Nanobody variants against an Ssb-like OB fold protein

The target is the single-stranded DNA binding protein Ssb-like OB fold domain-containing protein from the TACK group.

Target sequence: MYGQGKKPMKLNDLRPGMEHVNLRVKLVSLEEPREVETSYGITHVLVEGLVEDDSGKMGLTVWNERIEQLGRVKVGENVELKDCFVTSFKGVLSVNVGRDSEISTSDSANES

Starting nanobody, numbered sequentially along the chain: EVQLLESGGGEVQPGGSLRLSCAASGFSLSKYQTSWYRQAPGKQREWVSTILPDGSIYYAESVKGRFTISRDNAKNTLYLQMSSLRAEDTAVYYCATTISDDGSPSGSGRIYWGQGTLVTVKP

Predicted structure:
């Protein structure tokens, strides 16, 4: 079923390679921004962190200009992650907030 | 230098089988996350299956039990064995891999895609 009338996807349902993932998670931690340089000399900026829901915990990586959206959220809050993708690096899974993704506060935090 | 070349697509009756291949050159498939994706006309690309360097295998729920991903390291080739095919499996199938430690988002310049191979399941 395409998610309508179904439970939302949980962290333990995620698999490497998945795209267009939408989640509601608690933001557990964020590390300081750091730069990485590709083998082709392109510099990216990323922020790593940790998220959790009632199914488990998972790494979070927020890329480049999407890092600005972290100013809208606080550690300890429930956040909405939209249109993310899932990777595995050295056996560790991460939810990635990339070019087409969005991170925002949960609607419950803003009850309107 | 990095190239992925899919083959094995074609027309098949419902309930039939096909085996897709993805020949890789310029890198070793066994070192990277490697996946199959598919895209039906007018639809968003959808993930099908992934194999990791350590051999861990994952499937989308829609294909679990019907499709099998495998890798032949000696031939540097990724496979997708498809069985019990249905009309909704009609799509262009792509293999893709990430080849670096740079953490680029999926669909950026660090993901390498093949050209695709068409699978048509006749009504």
């Amino acid at each position: 079923m395409y998610g309508q009338g179904k439970k939302p996807m949980k962290l333990n349902d995620l698999r490497p390679g998945m795209e267009h993932v939408n989640l509601r998670v608690k933001l557990v931690s964020l590390e300081e921004p750091r730069e990485v340089e590709t083998s082709y000399g392109i510099t990216h900026v990323l922020v790593e962190g940790l998220v959790e829901d009632d199914s488990g915990k998972m790494g979070l990586t927020v890329w480049n200009e999407r890092i600005e959206q972290l100013g809208r959220v606080k550690v300890g809050e429930n956040v909405e992650l939209k249109d993310c993708f899932v990777t595995s690096f050295k056996g560790v899974l991460s939810v990635n907030v990339g070019r087409d993704s969005e991170i925002s506060t949960s609607d419950s935090a803003n009850e309107s | 230098e990095v190239q992925l070349l899919e083959s094995g697509g074609g027309e098949v009756q419902p309930g039939g089988s096909l085996r897709l291949s993805c020949a890789a050159s310029g890198f070793s498939l066994s070192k990277y996350q490697t996946s199959w994706y598919r895209q039906a006309p007018g639809k968003q690309r959808e993930w099908v299956s992934t194999i990791l360097p350590d051999g861990s295998i994952y499937y989308a729920e829609s294909v679990k039990g019907r499709f099998t991903i495998s890798r032949d390291n000696a031939k540097n080739t990724l496979y997708l064995q498809m069985s019990s095919l249905r009309a909704e499996d009609t799509a262009v199938y792509y293999c893709a891999t990430t080849i670096s430690d740079d953490g680029s988002p999926s669909g950026s310049g660090r993901i390498y895609w093949g050209q695709g191979t068409l699978v048509t399941v006749k009504p």

All structures and binding outcomes here are computed predictions, not measurements.

1. Would the nanobody bind better or worse after G to D at position 103 and G to P at position 107, both in CDR3? Better, by prediction. Neither glycine has a steady contact, whereas P107 packs against target H44 and W63, and D103 grazes target F89 and K90. The pose shifts, bringing binder P105 against target F89 and the backbone of binder D102 into a hydrogen bond with target K90. Neither change can be credited alone, and both enter the baseline.

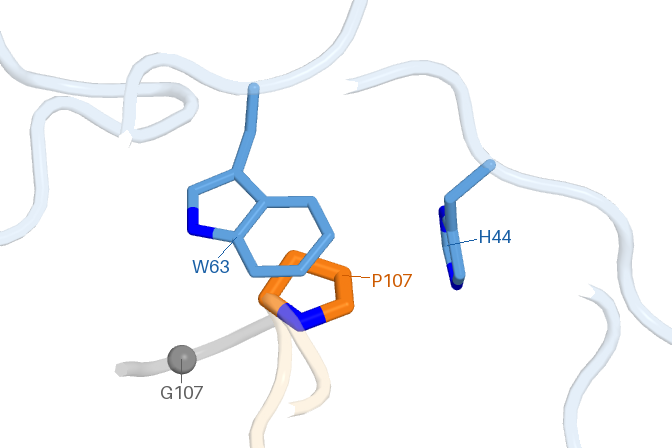
G to P at position 107 by target H44 and W63, with the old binder laid onto the new pose (old residue gray, new orange, target blue). The close-ups each come from a single predicted structure, whose polar contacts are dashed; a bond that most other predictions lack is treated as absent in the text.

2. Imagine the baseline with Q to E at position 33 and S to E at position 104. How would its affinity compare? Predicted affinity is far lower. In CDR1, Q33 packs against target P16 and hydrogen-bonds to the backbone of target S88, while S104 in CDR3 rests on target V36. The mutant cannot be placed reliably, perhaps because these uncharged partners offer no compensation for burying negative charges.

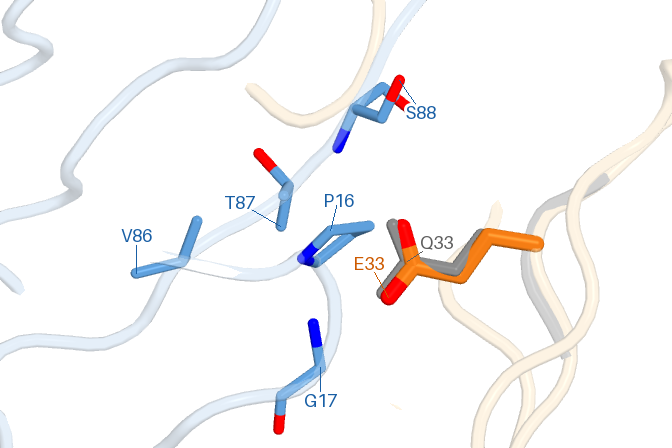
Q to E at position 33, laid onto the earlier pose near target P16 and S88.

3. What effect does Q to E at position 33 have alongside S to D at position 100? A very unfavourable one on modelled binding. No dependable pose remains to show what becomes of the Q33 contacts, or of CDR3's S100 against target F89. Glutamate lacks glutamine's hydrogen bond donor, which may matter at the target S88 backbone, but the aspartate could also be responsible.

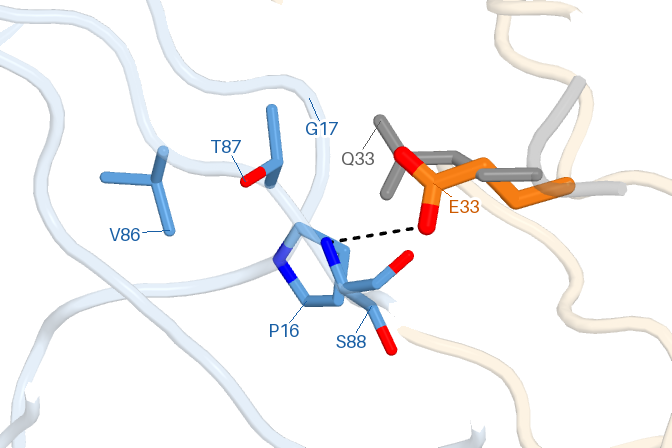
Q to E at position 33 beside target P16, T87 and S88.

4. Is binding better after T to M at position 50? No, it is predicted to be far worse. This CDR2 threonine packs against target P16 and hydrogen-bonds to its backbone. Methionine has no hydroxyl and is probably too long for the space, which would explain why no convincing pose emerges.

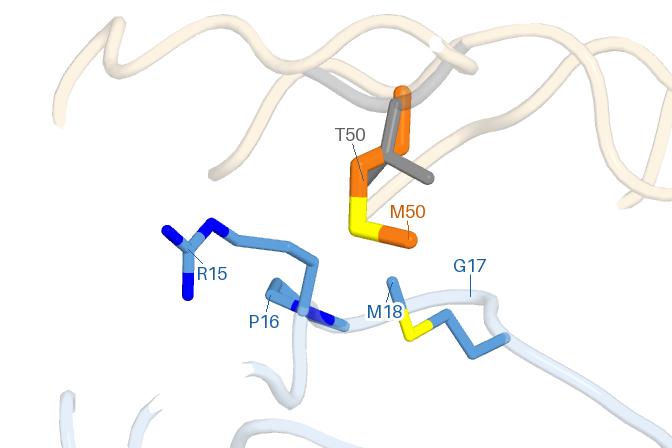
T to M at position 50, laid onto the earlier pose near target P16 and G17.

5. Is S to P at position 108 an improvement or a regression? An improvement in predicted binding. The CDR3 serine has no lasting partner, but proline lies against target W63 and F85. Its nonpolar ring suits these aromatic side chains and may also stiffen the loop. P108 joins the baseline.

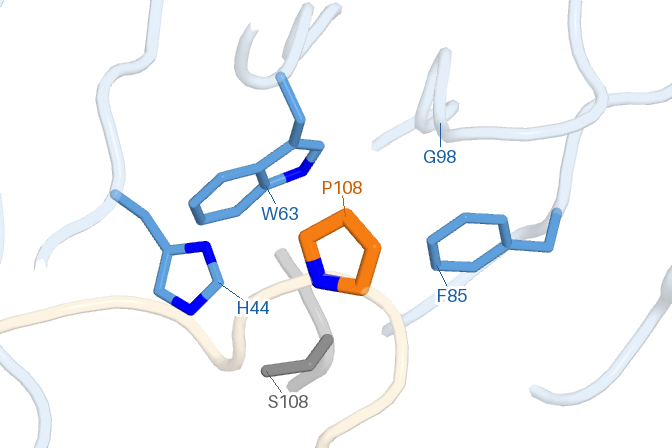
S to P at position 108 beside target W63 and F85.

6. How should P to G at position 107 rank against the baseline? Far below it in computed binding. Proline packs against target T38, H44 and W63, while glycine only brushes target W63 and N96. The pose shifts, parting binder Q33, S100 and D102 from target P16, F89 and K90, respectively. This reversal isolates the value of P107, which probably supplies both packing and loop shape.

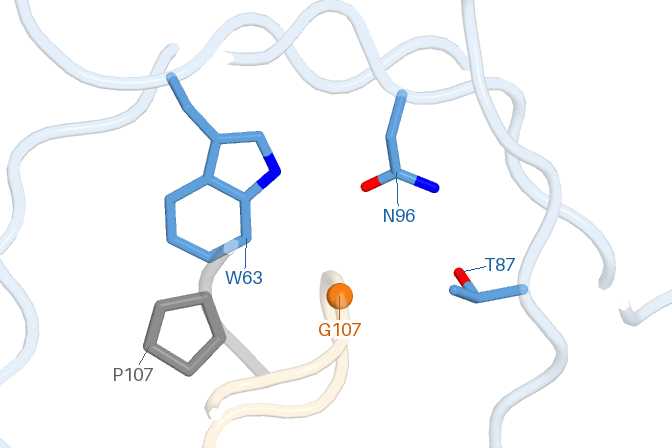
P to G at position 107 near target W63 and N96, with the old binder laid onto the new pose.

7. Would the nanobody bind better or worse after S to T at position 28? Neither, as predicted binding is similar. This CDR1 position has no steady target contact with either residue, so the added methyl group seemingly has nothing to engage. The baseline keeps S28.

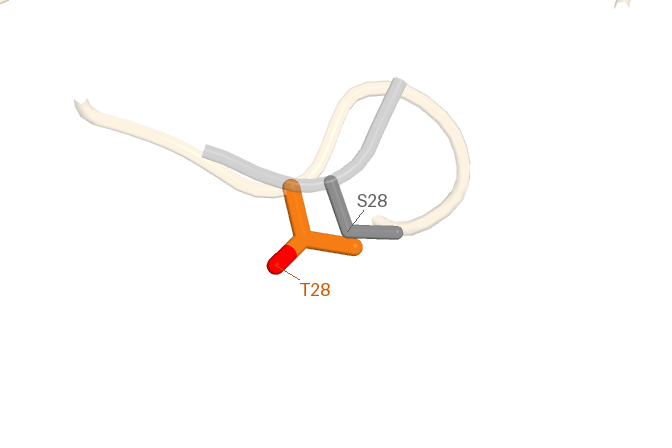
S to T at position 28, with no target residue close enough to draw.

8. Suppose the only change is P to F at position 108. How would affinity compare? It is expected to be lower. Phenylalanine meets target H44 in place of W63 and F85, the pose moves, and binder D102 loses its backbone hydrogen bond to target K90. Proline's compact shape appears to count for more than hydrophobic bulk.

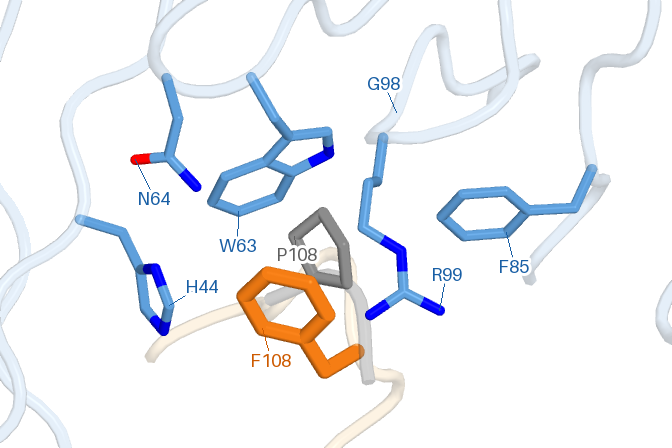
P to F at position 108 among target H44, W63 and F85.

9. What does S to Y at position 104 do to binding? Binding suffers in the prediction. Tyrosine keeps serine's contact with target V36 and adds one with target T38, so the contacts do not explain the decline. A large ring may simply fit this part of the loop less well.

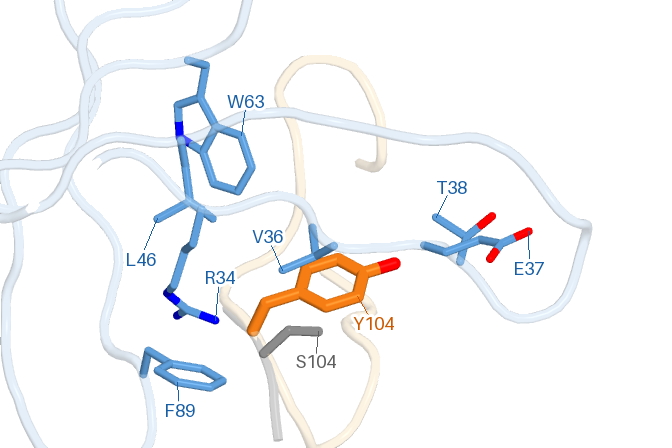
S to Y at position 104 beside target V36 and T38.

10. Is binding better after S to M at position 100 and R to K at position 110, both in CDR3? No, it is modelled as worse. M100 keeps the contact with target F89 and adds T87. However, R110 hydrogen-bonds to target S39 and packs against target Y40, and lysine, lacking the flat guanidinium group, does neither. Binder D102 and P105 also lose their holds on target K90 and F89. Either change could be responsible.

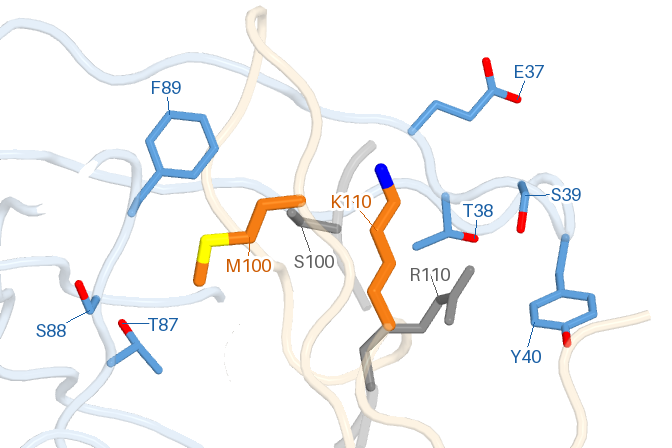
S to M at position 100 and R to K at position 110, with target S39, Y40, T87 and F89.

11. Is Q to L at position 33, with D to Q at position 101, an improvement or a regression? A regression in predicted binding. L33 packs against target P16 and T87 but cannot keep the hydrogen bond to target S88. In CDR3, Q101 trades aspartate's hydrogen bonds with target S39 for packing on target T38. Binder P108 and I111 gain packing, while binder Q44 and D102 lose hydrogen bonds. The added packing apparently fails to repay the polar losses.

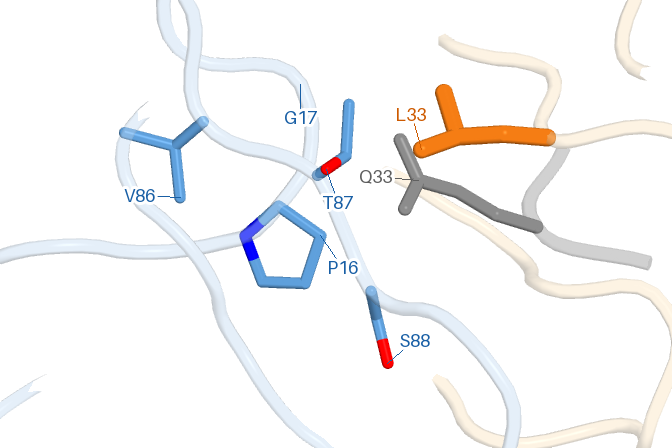
Q to L at position 33 beside target P16, T87 and S88.

12. Where does a mutant with S to F at position 106 and P to Y at position 108 rank? Below the baseline in computed binding. S106 in CDR3 only skims target W63, whereas F106 packs against target F85 and T87. Y108 keeps target W63 but exchanges F85 for H44, which binder P107 loses. The two large rings may crowd the loop, though their effects are not separated.

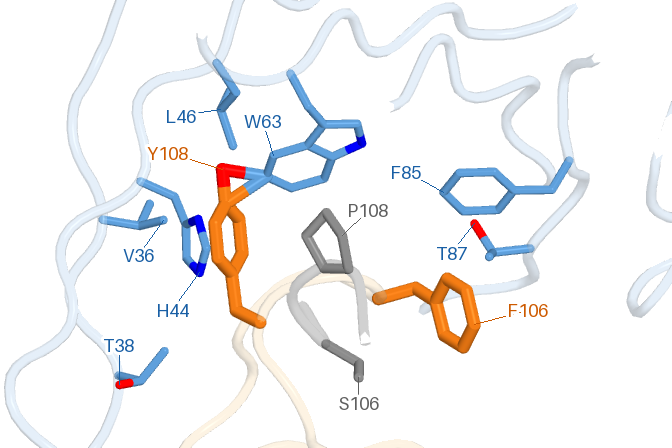
S to F at position 106 and P to Y at position 108 near target H44, W63 and F85, with the old binder laid onto the new pose.

13. Would binding be better or worse after Y to S at position 58? Much worse, the prediction says. This CDR2 tyrosine lies against target R15 and P16. Serine is presumably too small to cover that surface, and the mutant has no reliable pose.

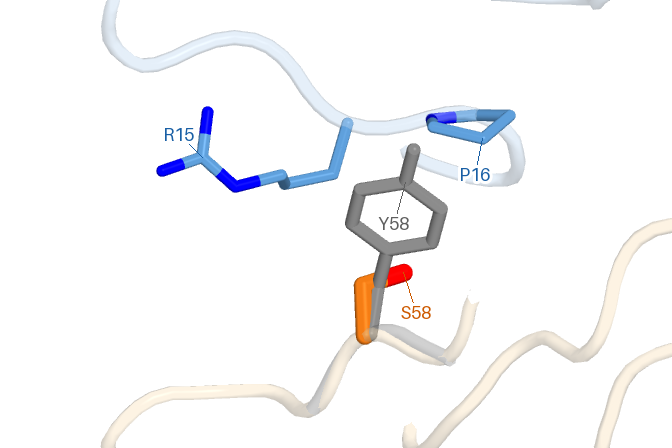
Y to S at position 58, laid onto the earlier pose near target R15 and P16.

14. Imagine instead Y to F at position 58. How would affinity compare with the baseline? Predicted affinity is roughly unchanged. Phenylalanine preserves the packing against target R15 and P16, and binder W47 gains a hydrogen bond to the target P16 backbone. Together with the serine result, this suggests that the ring matters and the hydroxyl is dispensable. The baseline keeps Y58.

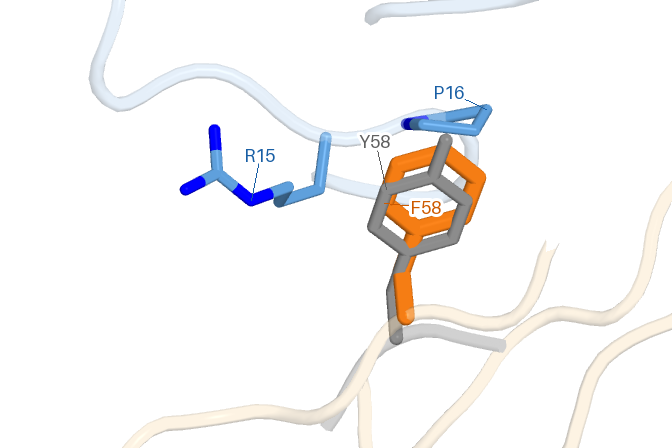
Y to F at position 58 beside target R15 and P16.

15. What is the effect of L to W at position 52 with D to W at position 103? Modelled binding suffers badly. L52 in CDR2 fits against target P16 and S88, while D103 only grazes target F89 and K90. Tryptophan may overfill the leucine's space, but with two changes and no trustworthy pose, the cause stays uncertain.

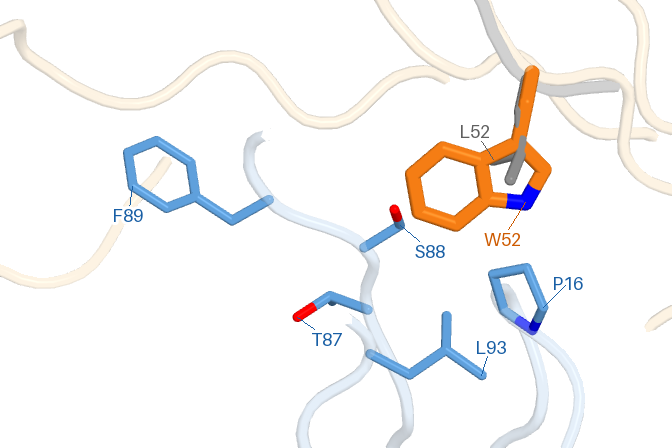
L to W at position 52, laid onto the earlier pose near target P16 and S88.

16. Is binding better after S to F at position 35 and T to L at position 98? Yes, it is predicted to be better. In CDR1, S35 scarcely reaches target G17, whereas F35 covers target P16 and G17. In CDR3, L98 packs against target T87, where threonine has no steady contact. Binder Q33 moves its packing from target P16 to T87 and S88, and binder S100 leaves target F89. The larger nonpolar side chains plausibly fill spare room, although their shares are unknown. Both enter the baseline.

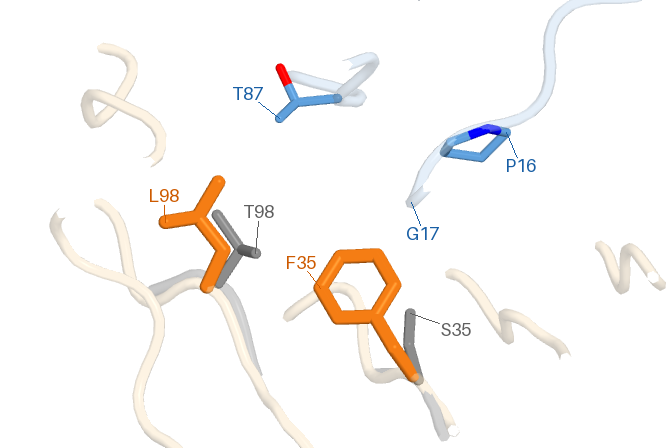
S to F at position 35 and T to L at position 98, with target P16, G17 and T87.

17. Is Q to E at position 33, with S to Y at position 104, an improvement or a regression? A large regression in predicted binding. In the baseline, Q33 still hydrogen-bonds to the target S88 backbone and S104 rests on target V36, but the mutant cannot be placed with confidence. Every mutant containing E33 has fared this way, which casts suspicion on its charge, though Y104 alone also harms an earlier baseline.

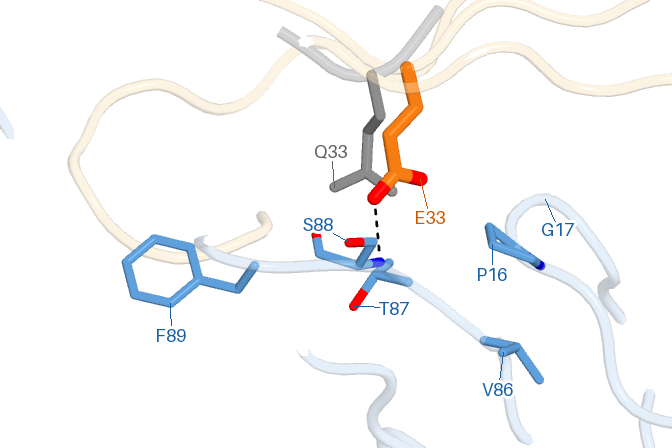
Q to E at position 33 beside target T87, S88 and F89.

18. How should D to N at position 101, with P to V at position 105, rank against the baseline? Far below it in computed binding. D101 touches the target only lightly in this baseline, and N101 gains a hydrogen bond to the target E37 backbone. Yet P105 nestles against target L46, W63 and F89, whereas valine merely brushes target R34, E48 and F89. Binder Y37, D102 and P107 also lose contacts. Removing the proline may unseat CDR3, but that change is not isolated.

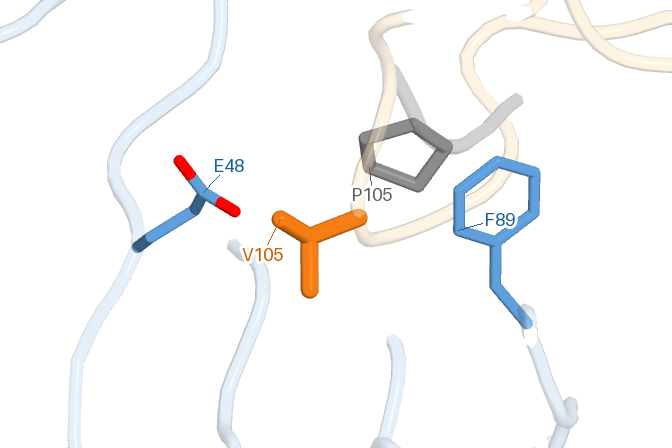
P to V at position 105 near target E48 and F89, with the old binder laid onto the new pose.

19. Would the nanobody bind better or worse after S to P at position 106 and P to G at position 108? Worse, according to the prediction. P106 gains packing against target T87 and F89, but G108 has only glancing contacts in place of proline's packing on target W63, F85 and N96. Binder D102, S104 and P107 lose their contacts with target K90, V36 and H44, respectively. A nearby proline seems unable to substitute for P108.

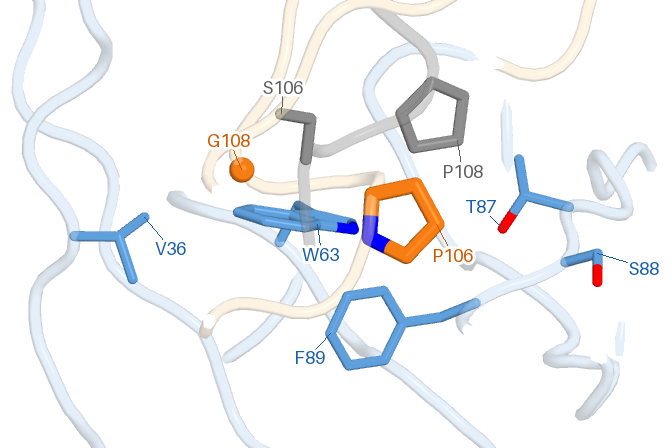
S to P at position 106 and P to G at position 108 near target W63, T87 and F89, with the old binder laid onto the new pose.

The best design is mutant 16, which carries F35, L98, D103, P107 and P108 and is predicted to bind far better than the start.

Its sequence: EVQLLESGGGEVQPGGSLRLSCAASGFSLSKYQTFWYRQAPGKQREWVSTILPDGSIYYAESVKGRFTISRDNAKNTLYLQMSSLRAEDTAVYYCATLISDDDSPSPPGRIYWGQGTLVTVKP

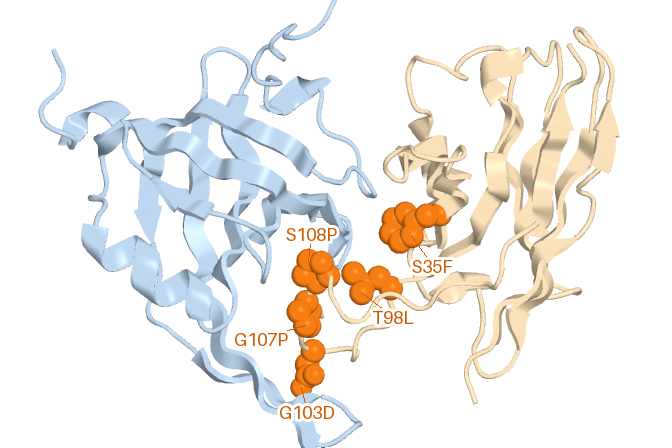
The whole final complex, with the target pale blue, the binder pale orange and side chains that differ from the start as orange spheres.

The predictions favor a binder that covers two regions. Around the target's R15 to E19 loop and its T87 and S88, they favor an aromatic ring at binder position 58, a small hydrogen-bonding residue at 50 and, less certainly, a neutral amide at 33, leucine at 52 and the nonpolar pair F35 and L98. Binder framework residues Y37, Q44, R45 and W47 add contacts, including a salt bridge from R45 to target E19, but are never varied.

Around target H44, W63, F85 and F89, the predictions favor compact, rigid CDR3 residues: proline at 107 and 108, and probably 105. They disfavor glycine at 107, large rings at 104 and 108, methionine at 50, serine at 58 and, apparently, negative charge at 33. Extra packing tends not to help when it costs the existing hydrogen bonds or the fit of the prolines.